Interviewer: The target is PTS sugar transporter subunit IIA from Massilicoli timonensis, and the site mixes greasy side chains, charges and backbone groups. How does a small binder cover the first while satisfying the rest?

The target sequence is MIHYIITGHANYATAMRSAIEAICGEQECLSYIDYDTTKPLEELKRQYLQTVKHGEQYIFVCDLAGATPFTVSSMLFQDHQNVRVVAGINLAAILEAIYIREDSLSEICKTMINATKTTALCFKMNAERKKKKEGGI

The starting 94-residue minibinder is GLSPAERARVEALARSRDGQYLLAEFARRVADEIHREDGSITDNELSGMRAVFVVFMLENAPEFFAHAIRHGLEAAEALFRGRLRRLWAFLRSQ

Computed backbone of the complex, before any changes:
Amino acid sequence: MIHYIITGHANYATAMRSAIEAICGEQECLSYIDYDTTKPLEELKRQYLQTVKHGEQYIFVCDLAGATPFTVSSMLFQDHQNVRVVAGINLAAILEAIYIREDSLSEICKTMINATKTTALCFKMNAERKKKKEGGI
Amino acid sequence: GLSPAERARVEALARSRDGQYLLAEFARRVADEIHREDGSITDNELSGMRAVFVVFMLENAPEFFAHAIRHGLEAAEALFRGRLRRLWAFLRSQ
């Protein structure tokens, strides 16, 4: 089973848990680690290290690329073939990813990034759609 | 409508891991069908369509399983294939 560790600043992971569980209930493959910026960085490192078990596969899903949850998890696990780290993944991409059975960690990460990019949408106003259709030349 | 026992069965299926995998796999199959039919759909658009369809099926899981219990799995899939195709048409127009 592939495990997803959702982690970010303050209550980011807790808030993601609330949204995910409202849609599809509790998920055995999901773990949630909030980064409490009031505590020593060593506490965050300890939590990440305790979460990763020998013989299992993990994807860290971090709130922000380049921020502490991302850089700490990347540095801790840079030589671990059973661990991948992604950042900036939206809710739709997480929900799709947890129902993928047959892909490698690398392929799932690609899917999560692509799904995030392509589900981030801005609704077009009716006036804008009509203007485009009518305003072609 | 559904009896209390049937409603409990619907809720159990909708919350079950196996039920949710069935819905996600169905959603992705429909996205793949649409992609095969329409050569203008890019791989990036397919990726977005698959994610959107999985979310849609998860949100509508109780209705799907209620329909499946009452009318059979094939009928539920036919109904929701149509709904997913209409959803895609709406999103594509954006």

Designer: It approaches mainly with helices 2 and 3. Every structure here, and every verdict on whether binding rises, falls or holds, is computed rather than measured. Each mutant is compared with the parent, the best design so far.

Interviewer: How does the binder mutant G48L, F90K, S93V rank against the parent?

Designer: Below it, with no reliable complex predicted. Gly48 in helix 3 hydrogen-bonds through its backbone to the target's Thr118, and leucine may crowd that close approach. In helix 4, Phe90 only grazes target Phe123 and Ser93 has no lasting contact, though either mutation could contribute.

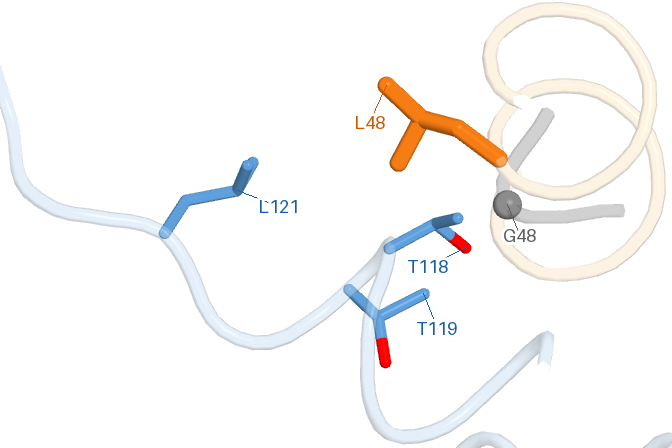
G48L beside target Thr118, Thr119 and Leu121, with the old side chain gray, the new one orange and the target's residues blue. These views use one predicted model apiece and draw its polar contacts as dashes; a bond that most other predictions lack is treated as absent in the text.

Interviewer: Do R28Q and N44Y do anything to binding?

Designer: Yes, they are predicted to weaken it, leaving the placement uncertain. Arg28 in helix 2 hydrogen-bonds to the backbone of target Tyr99, which the shorter glutamine may not reach. Asn44 in helix 3 only brushes target Asn114 and Thr118.

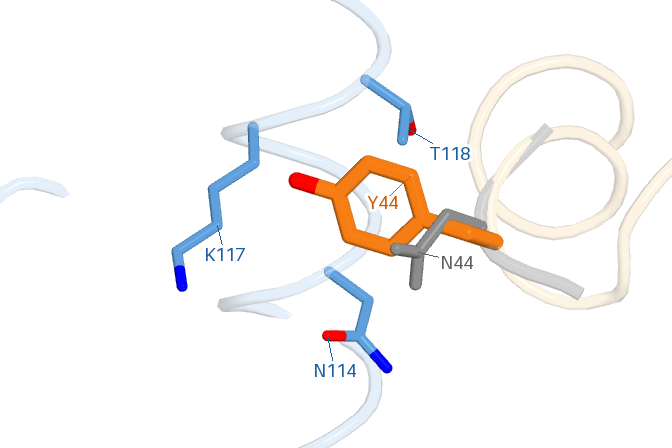
N44Y with target Asn114, Lys117 and Thr118.

Interviewer: With Y21I, R28Y and N44T, does the binder become less sticky?

Designer: Yes, less sticky in the prediction, with no convincing pose. Tyr21 in helix 2 lies against target Tyr99 and Arg101. Swapping its ring for a branched chain while removing Arg28's charge alters much of that helix's face, and the effects can't be separated from Thr44's.

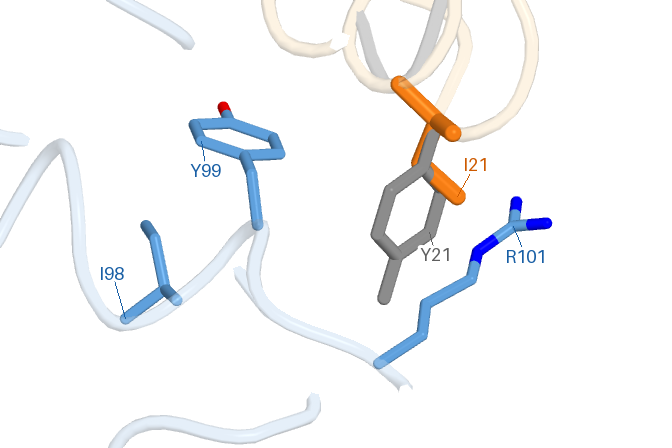
Y21I, laid onto the earlier design's pose, with target Ile98, Tyr99 and Arg101.

Interviewer: How do Q20Y and A51G affect the thermodynamic favourability of binding?

Designer: It is predicted to go down, and no dependable pose emerges. Gln20 in helix 2 hydrogen-bonds to the target's Gln27, Tyr99 and Cys24 backbone, a network tyrosine is unlikely to reproduce. Glycine also removes the methyl that Ala51 rests on target Glu96, and may loosen helix 3.

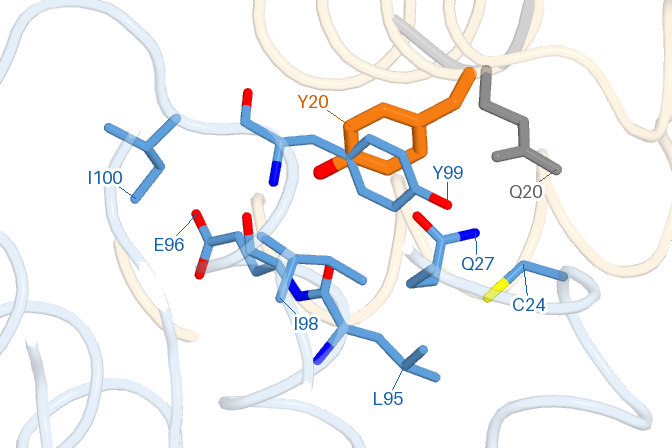
Q20Y, laid onto the earlier design's pose, with target Cys24, Gln27 and Tyr99.

Interviewer: Where does R17T with G48F rank?

Designer: Below the parent, without a trustworthy modelled complex. Arg17 in helix 2 only skims target Met1 and Gln27. Position 48 again receives a large side chain, so crowding near target Thr118 is plausible, though not isolated.

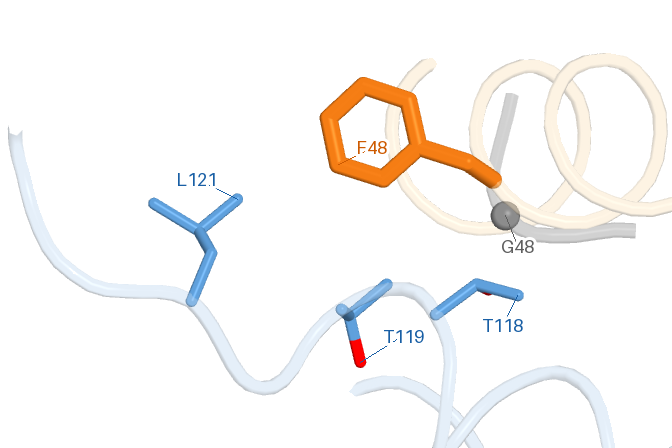
G48F with target Thr118, Thr119 and Leu121.

Interviewer: Do Y21F and R50Y make any difference?

Designer: Yes, predicted binding weakens and the pose is unresolved. Phenylalanine keeps the ring at 21 but lacks the hydroxyl. Arg50 in helix 3 hardly meets target Glu96, though losing a positive charge near that acid could matter.

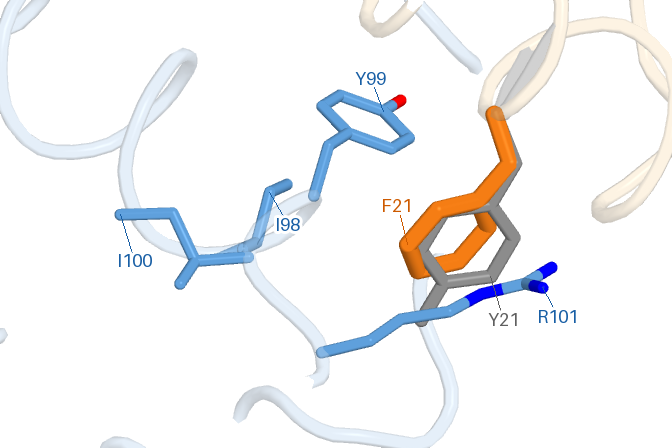
Y21F, laid onto the earlier design's pose, with target Tyr99 and Arg101.

Interviewer: Is the binder less sticky with Y21Q and V52N?

Designer: No, it is predicted to be far stickier, and this becomes the parent. Gln21 still packs against target Tyr99 and Arg101, and its amide adds a hydrogen bond to the Tyr99 backbone. The binder's Arg28 gives up its own bond to that backbone and pairs with target Glu96, while binder Glu25 pairs with target Arg101. In helix 3, Asn52 settles against target Thr119, which valine merely grazed. The mutations share the credit.

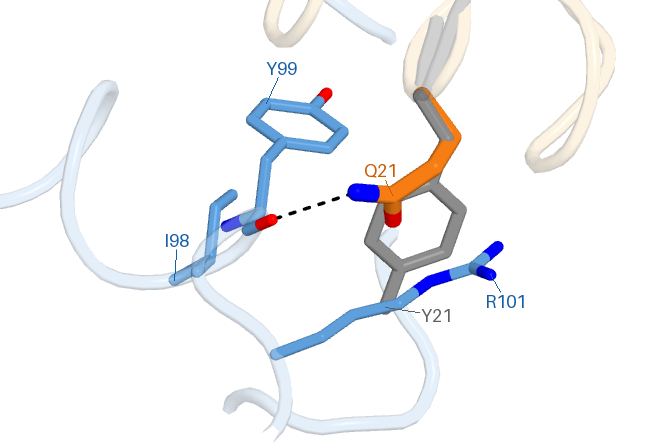
Y21Q with target Ile98, Tyr99 and Arg101.

Interviewer: What happens to favourability with Q21N, N52L and L58V?

Designer: It falls sharply in the prediction, with no credible pose. Asparagine may be too short for Gln21's backbone bond, and valine too short to pack on target Tyr99 as Leu58 does from helix 3. Leucine also replaces the amide beside target Thr119.

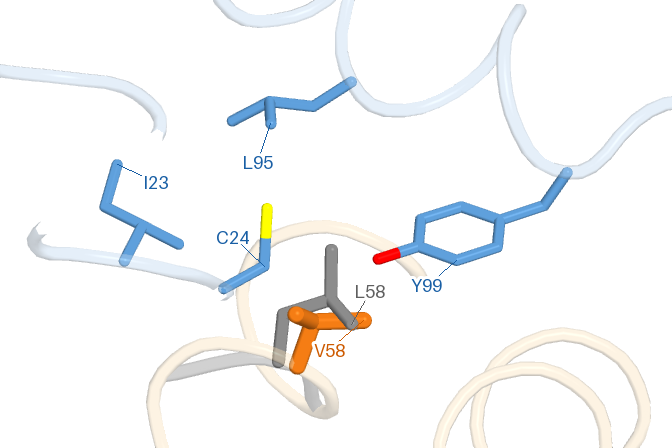
L58V with target Ile23, Cys24, Leu95 and Tyr99.

Interviewer: How should R28M with Q94E be ranked?

Designer: Below the parent, by prediction. Met28 packs on target Tyr99 but cannot keep the salt bridge to target Glu96, which binder Arg50 takes over. At the binder's tail, Glu94 stays on target Phe123 and pairs with target Arg129, but loses glutamine's packing on target Leu121 and bond to the target's Lys124 backbone. The new ion pairs apparently don't cover the losses.

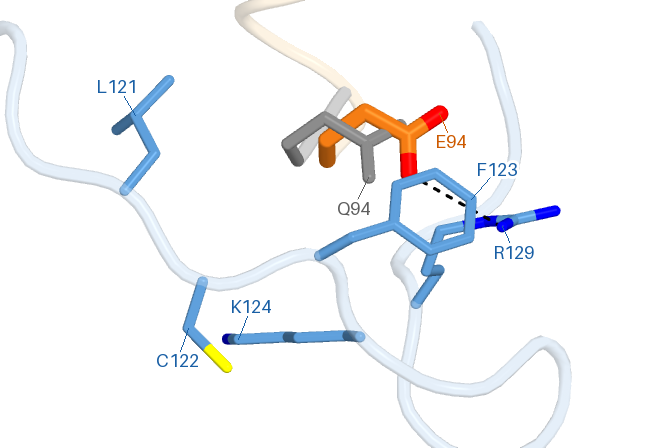
Q94E with target Leu121, Phe123, Lys124 and Arg129.

Interviewer: Does R28M with V55E change binding?

Designer: Yes, it is predicted to weaken greatly. Met28 makes only glancing contacts, and Arg50 again takes over target Glu96. Val55 in helix 3 covers target Ala92 and Leu95, whereas glutamate keeps only Leu95. A charge on that nonpolar patch probably pays heavily for shedding water.

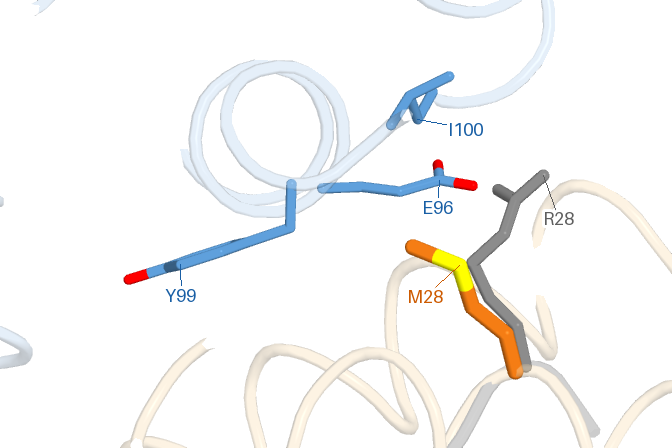
R28M with target Glu96, Tyr99 and Ile100.

Interviewer: Do N44D and P62R make it less sticky?

Designer: No, stickier according to the prediction, so both are carried forward. Asp44 packs on target Thr118 as asparagine does in the parent, and position 62 has no lasting target contact either way. The contacts don't explain the gain, although removing a proline might steady helix 3.

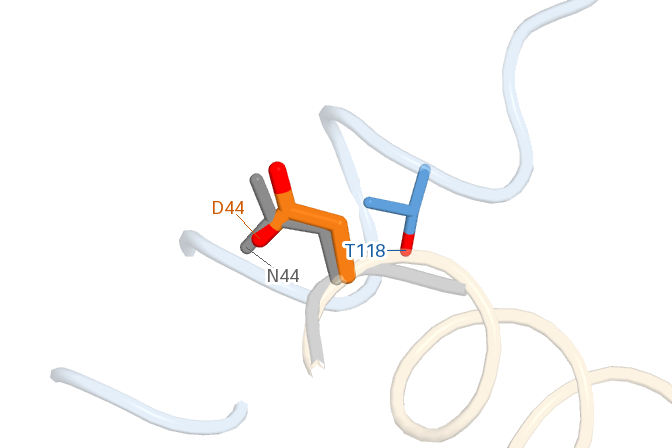
N44D with target Thr118.

Interviewer: How is favourability affected by E25P and S93N?

Designer: The computed favourability drops steeply. Pro25 loses the salt bridge to target Arg101 and, lacking a backbone NH, may distort helix 2. Binder Asn52 also leaves target Thr119. Asn93, like serine, makes only fleeting contact, so proline is the likelier cause.

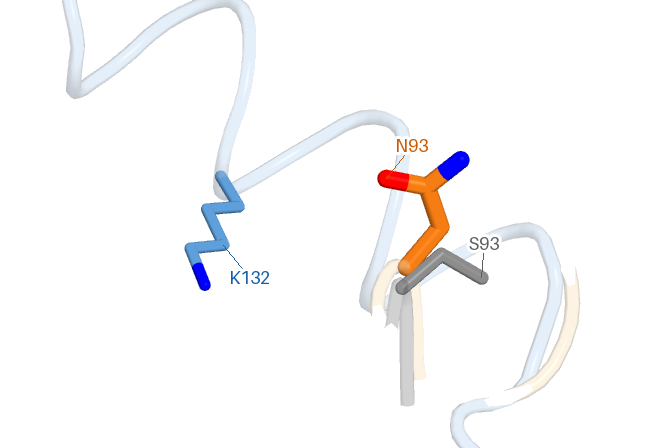
S93N with target Lys132.

Interviewer: Where do Q21R and S47E place the binder?

Designer: Far below the parent, with no reliable pose predicted. Arginine would put a positive charge beside target Arg101. Ser47 in helix 3 donates a hydrogen bond to the backbone of target Ala115, which a charged glutamate cannot do.

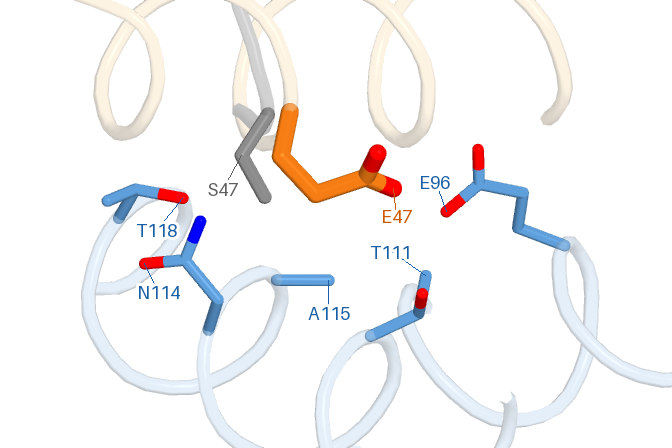
S47E with target Glu96, Asn114, Ala115 and Thr118.

Interviewer: Do the reversions Q21Y and D44N do anything?

Designer: Yes, they weaken predicted binding. Tyr21 packs on target Tyr99 and Arg101 but lacks the backbone bond. Binder Arg28 returns to that backbone, and the salt bridges from binder Glu25 and Arg28 vanish. Those bridges coexisted with Asn44 earlier, and it still rests on target Thr118, so I infer that Gln21 permits them.

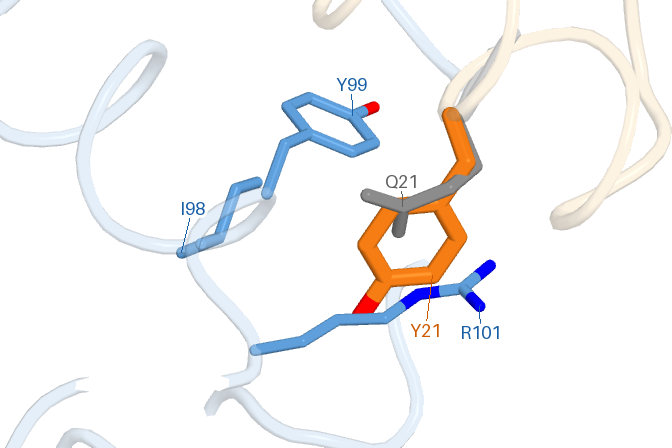
Q21Y with target Ile98, Tyr99 and Arg101.

Interviewer: Is the binder less sticky with R17Y and D44L?

Designer: Yes, much less in the model. In this parent Arg17 hydrogen-bonds to the target's Gln27 and Ile98 backbone. Tyr17 keeps only the latter bond and leans on target Arg101, perhaps displacing its neighbours, since binder Gln21 loses target Tyr99 and binder Glu25 loses its salt bridge. Leu44 packs on target Asn114 and bonds through its backbone to target Thr118, seemingly without compensating.

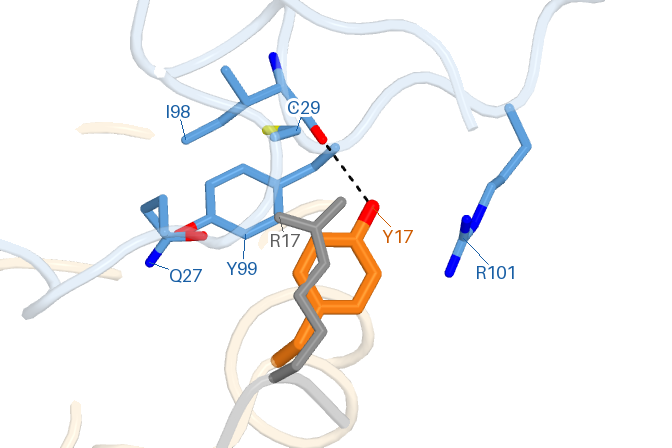
R17Y with target Gln27, Ile98, Tyr99 and Arg101.

Interviewer: What do H35K, E59R and E63D do to favourability?

Designer: It is predicted to go up, making this the parent. Position 35 in helix 2 and position 63 in helix 3 have no persistent target contact before or after, and Arg59, like glutamate, just skims target Ile23. The binder becomes more positive, but the contacts offer no explanation.

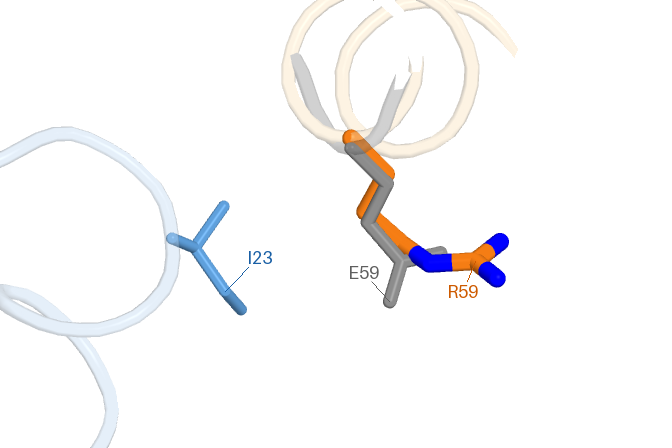
E59R with target Ile23.

Interviewer: How does V10A with V55Q rank?

Designer: Below the parent in predicted binding. Position 10 in helix 1 stays off the target. Gln55 scarcely reaches target Ala92 and Leu95, where valine packs. Together with the glutamate mutant, this suggests the patch prefers a nonpolar partner.

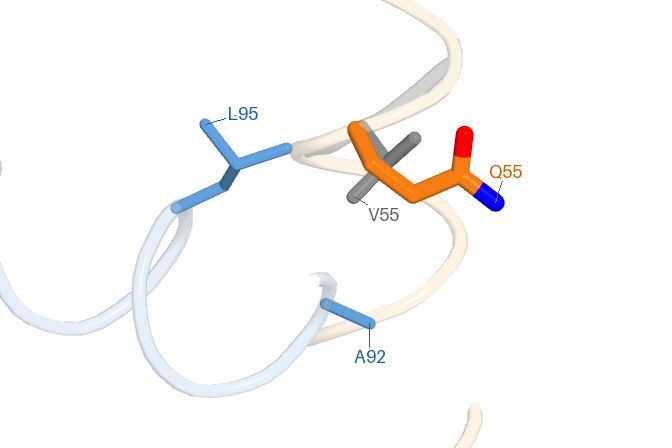
V55Q with target Ala92 and Leu95.

Interviewer: Do E25Q and R50E matter for binding?

Designer: Yes, they are predicted to weaken it greatly. Neutral Gln25 gives up the salt bridge to target Arg101, and Glu50 brings a like charge close to target Glu96. Binder Arg17 also loses its bond to target Gln27, and binder Ser47 its bond to target Ala115. Both charge changes plausibly hurt.

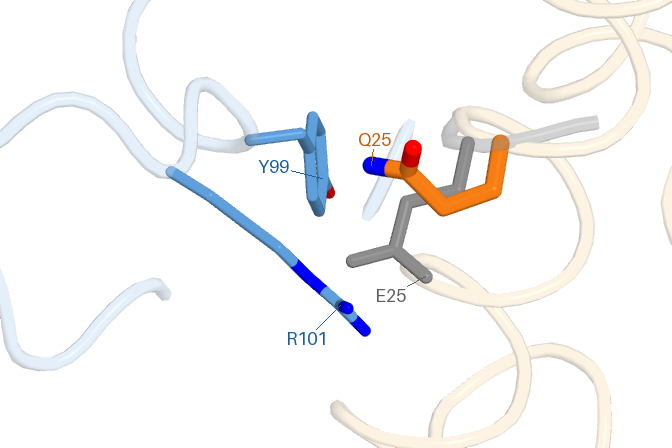
E25Q with target Tyr99 and Arg101.

Interviewer: With R17Y, Q21D and V54R, does it get less sticky?

Designer: Yes, far less by prediction, and no firm pose is found. Tyrosine again replaces Arg17, and aspartate cannot donate Gln21's hydrogen bond. Val54 in helix 3 packs on target Glu96, where arginine offers an opposite charge but may not fit. Their shares are unknown.

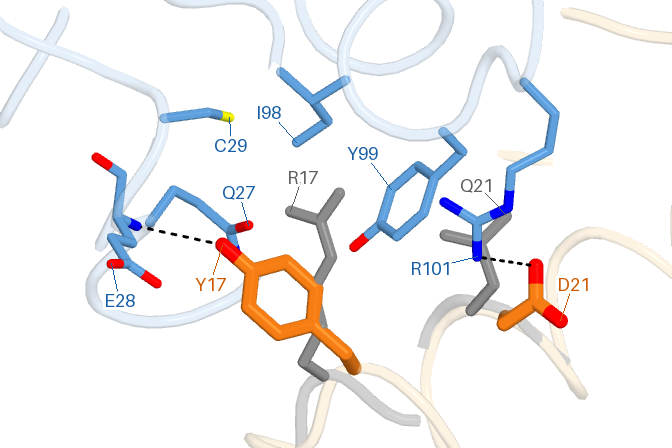
R17Y and Q21D with target Gln27, Ile98, Tyr99 and Arg101.

Interviewer: Which design is best overall?

Designer: The one carrying Y21Q, H35K, N44D, V52N, E59R, P62R and E63D. It is predicted to bind far better than the start, with a confidently modelled interface.

Its sequence is GLSPAERARVEALARSRDGQQLLAEFARRVADEIKREDGSITDDELSGMRANFVVFMLRNARDFFAHAIRHGLEAAEALFRGRLRRLWAFLRSQ

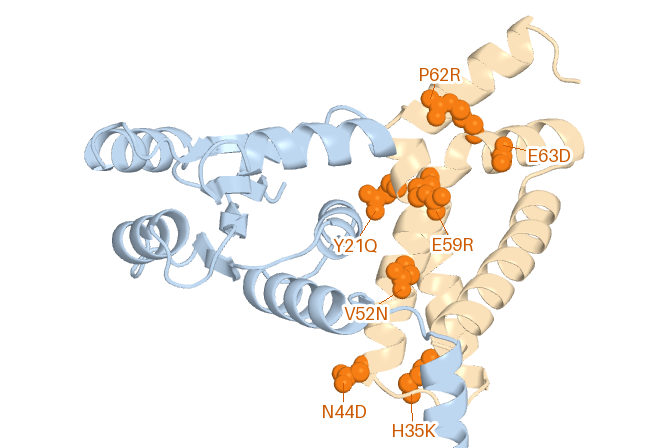
The whole final complex, with the target pale blue, the binder pale orange and side chains that differ from the start as orange spheres.

Interviewer: So what does this target want from a binder?

Designer: The predictions favour surrounding its Tyr99, with hydrogen bonding from the binder's Arg17, Gln20 and Gln21 and nonpolar packing from binder Ala24 and Leu58. They favour opposite charges alongside, with binder Glu25 facing target Arg101 and binder Arg28 facing target Glu96.

Along helix 3, they favour small Ser47 and Gly48 near target Ala115 and Thr118, Asp44 and Asn52 against target Thr118 and Thr119, and compact, nonpolar Ala51, Val54 and Val55 over target Glu96, Ala92 and Leu95. At the tail, Gln94 holds the target's Leu121 to Lys124 loop.

Since mutations always come in groups, the warnings are inferences. The predictions disfavour bulk at binder position 48, a polar residue at 55, an acid at 50, proline at 25, and trading away the glutamine at 21 or the charges at 25 and 28.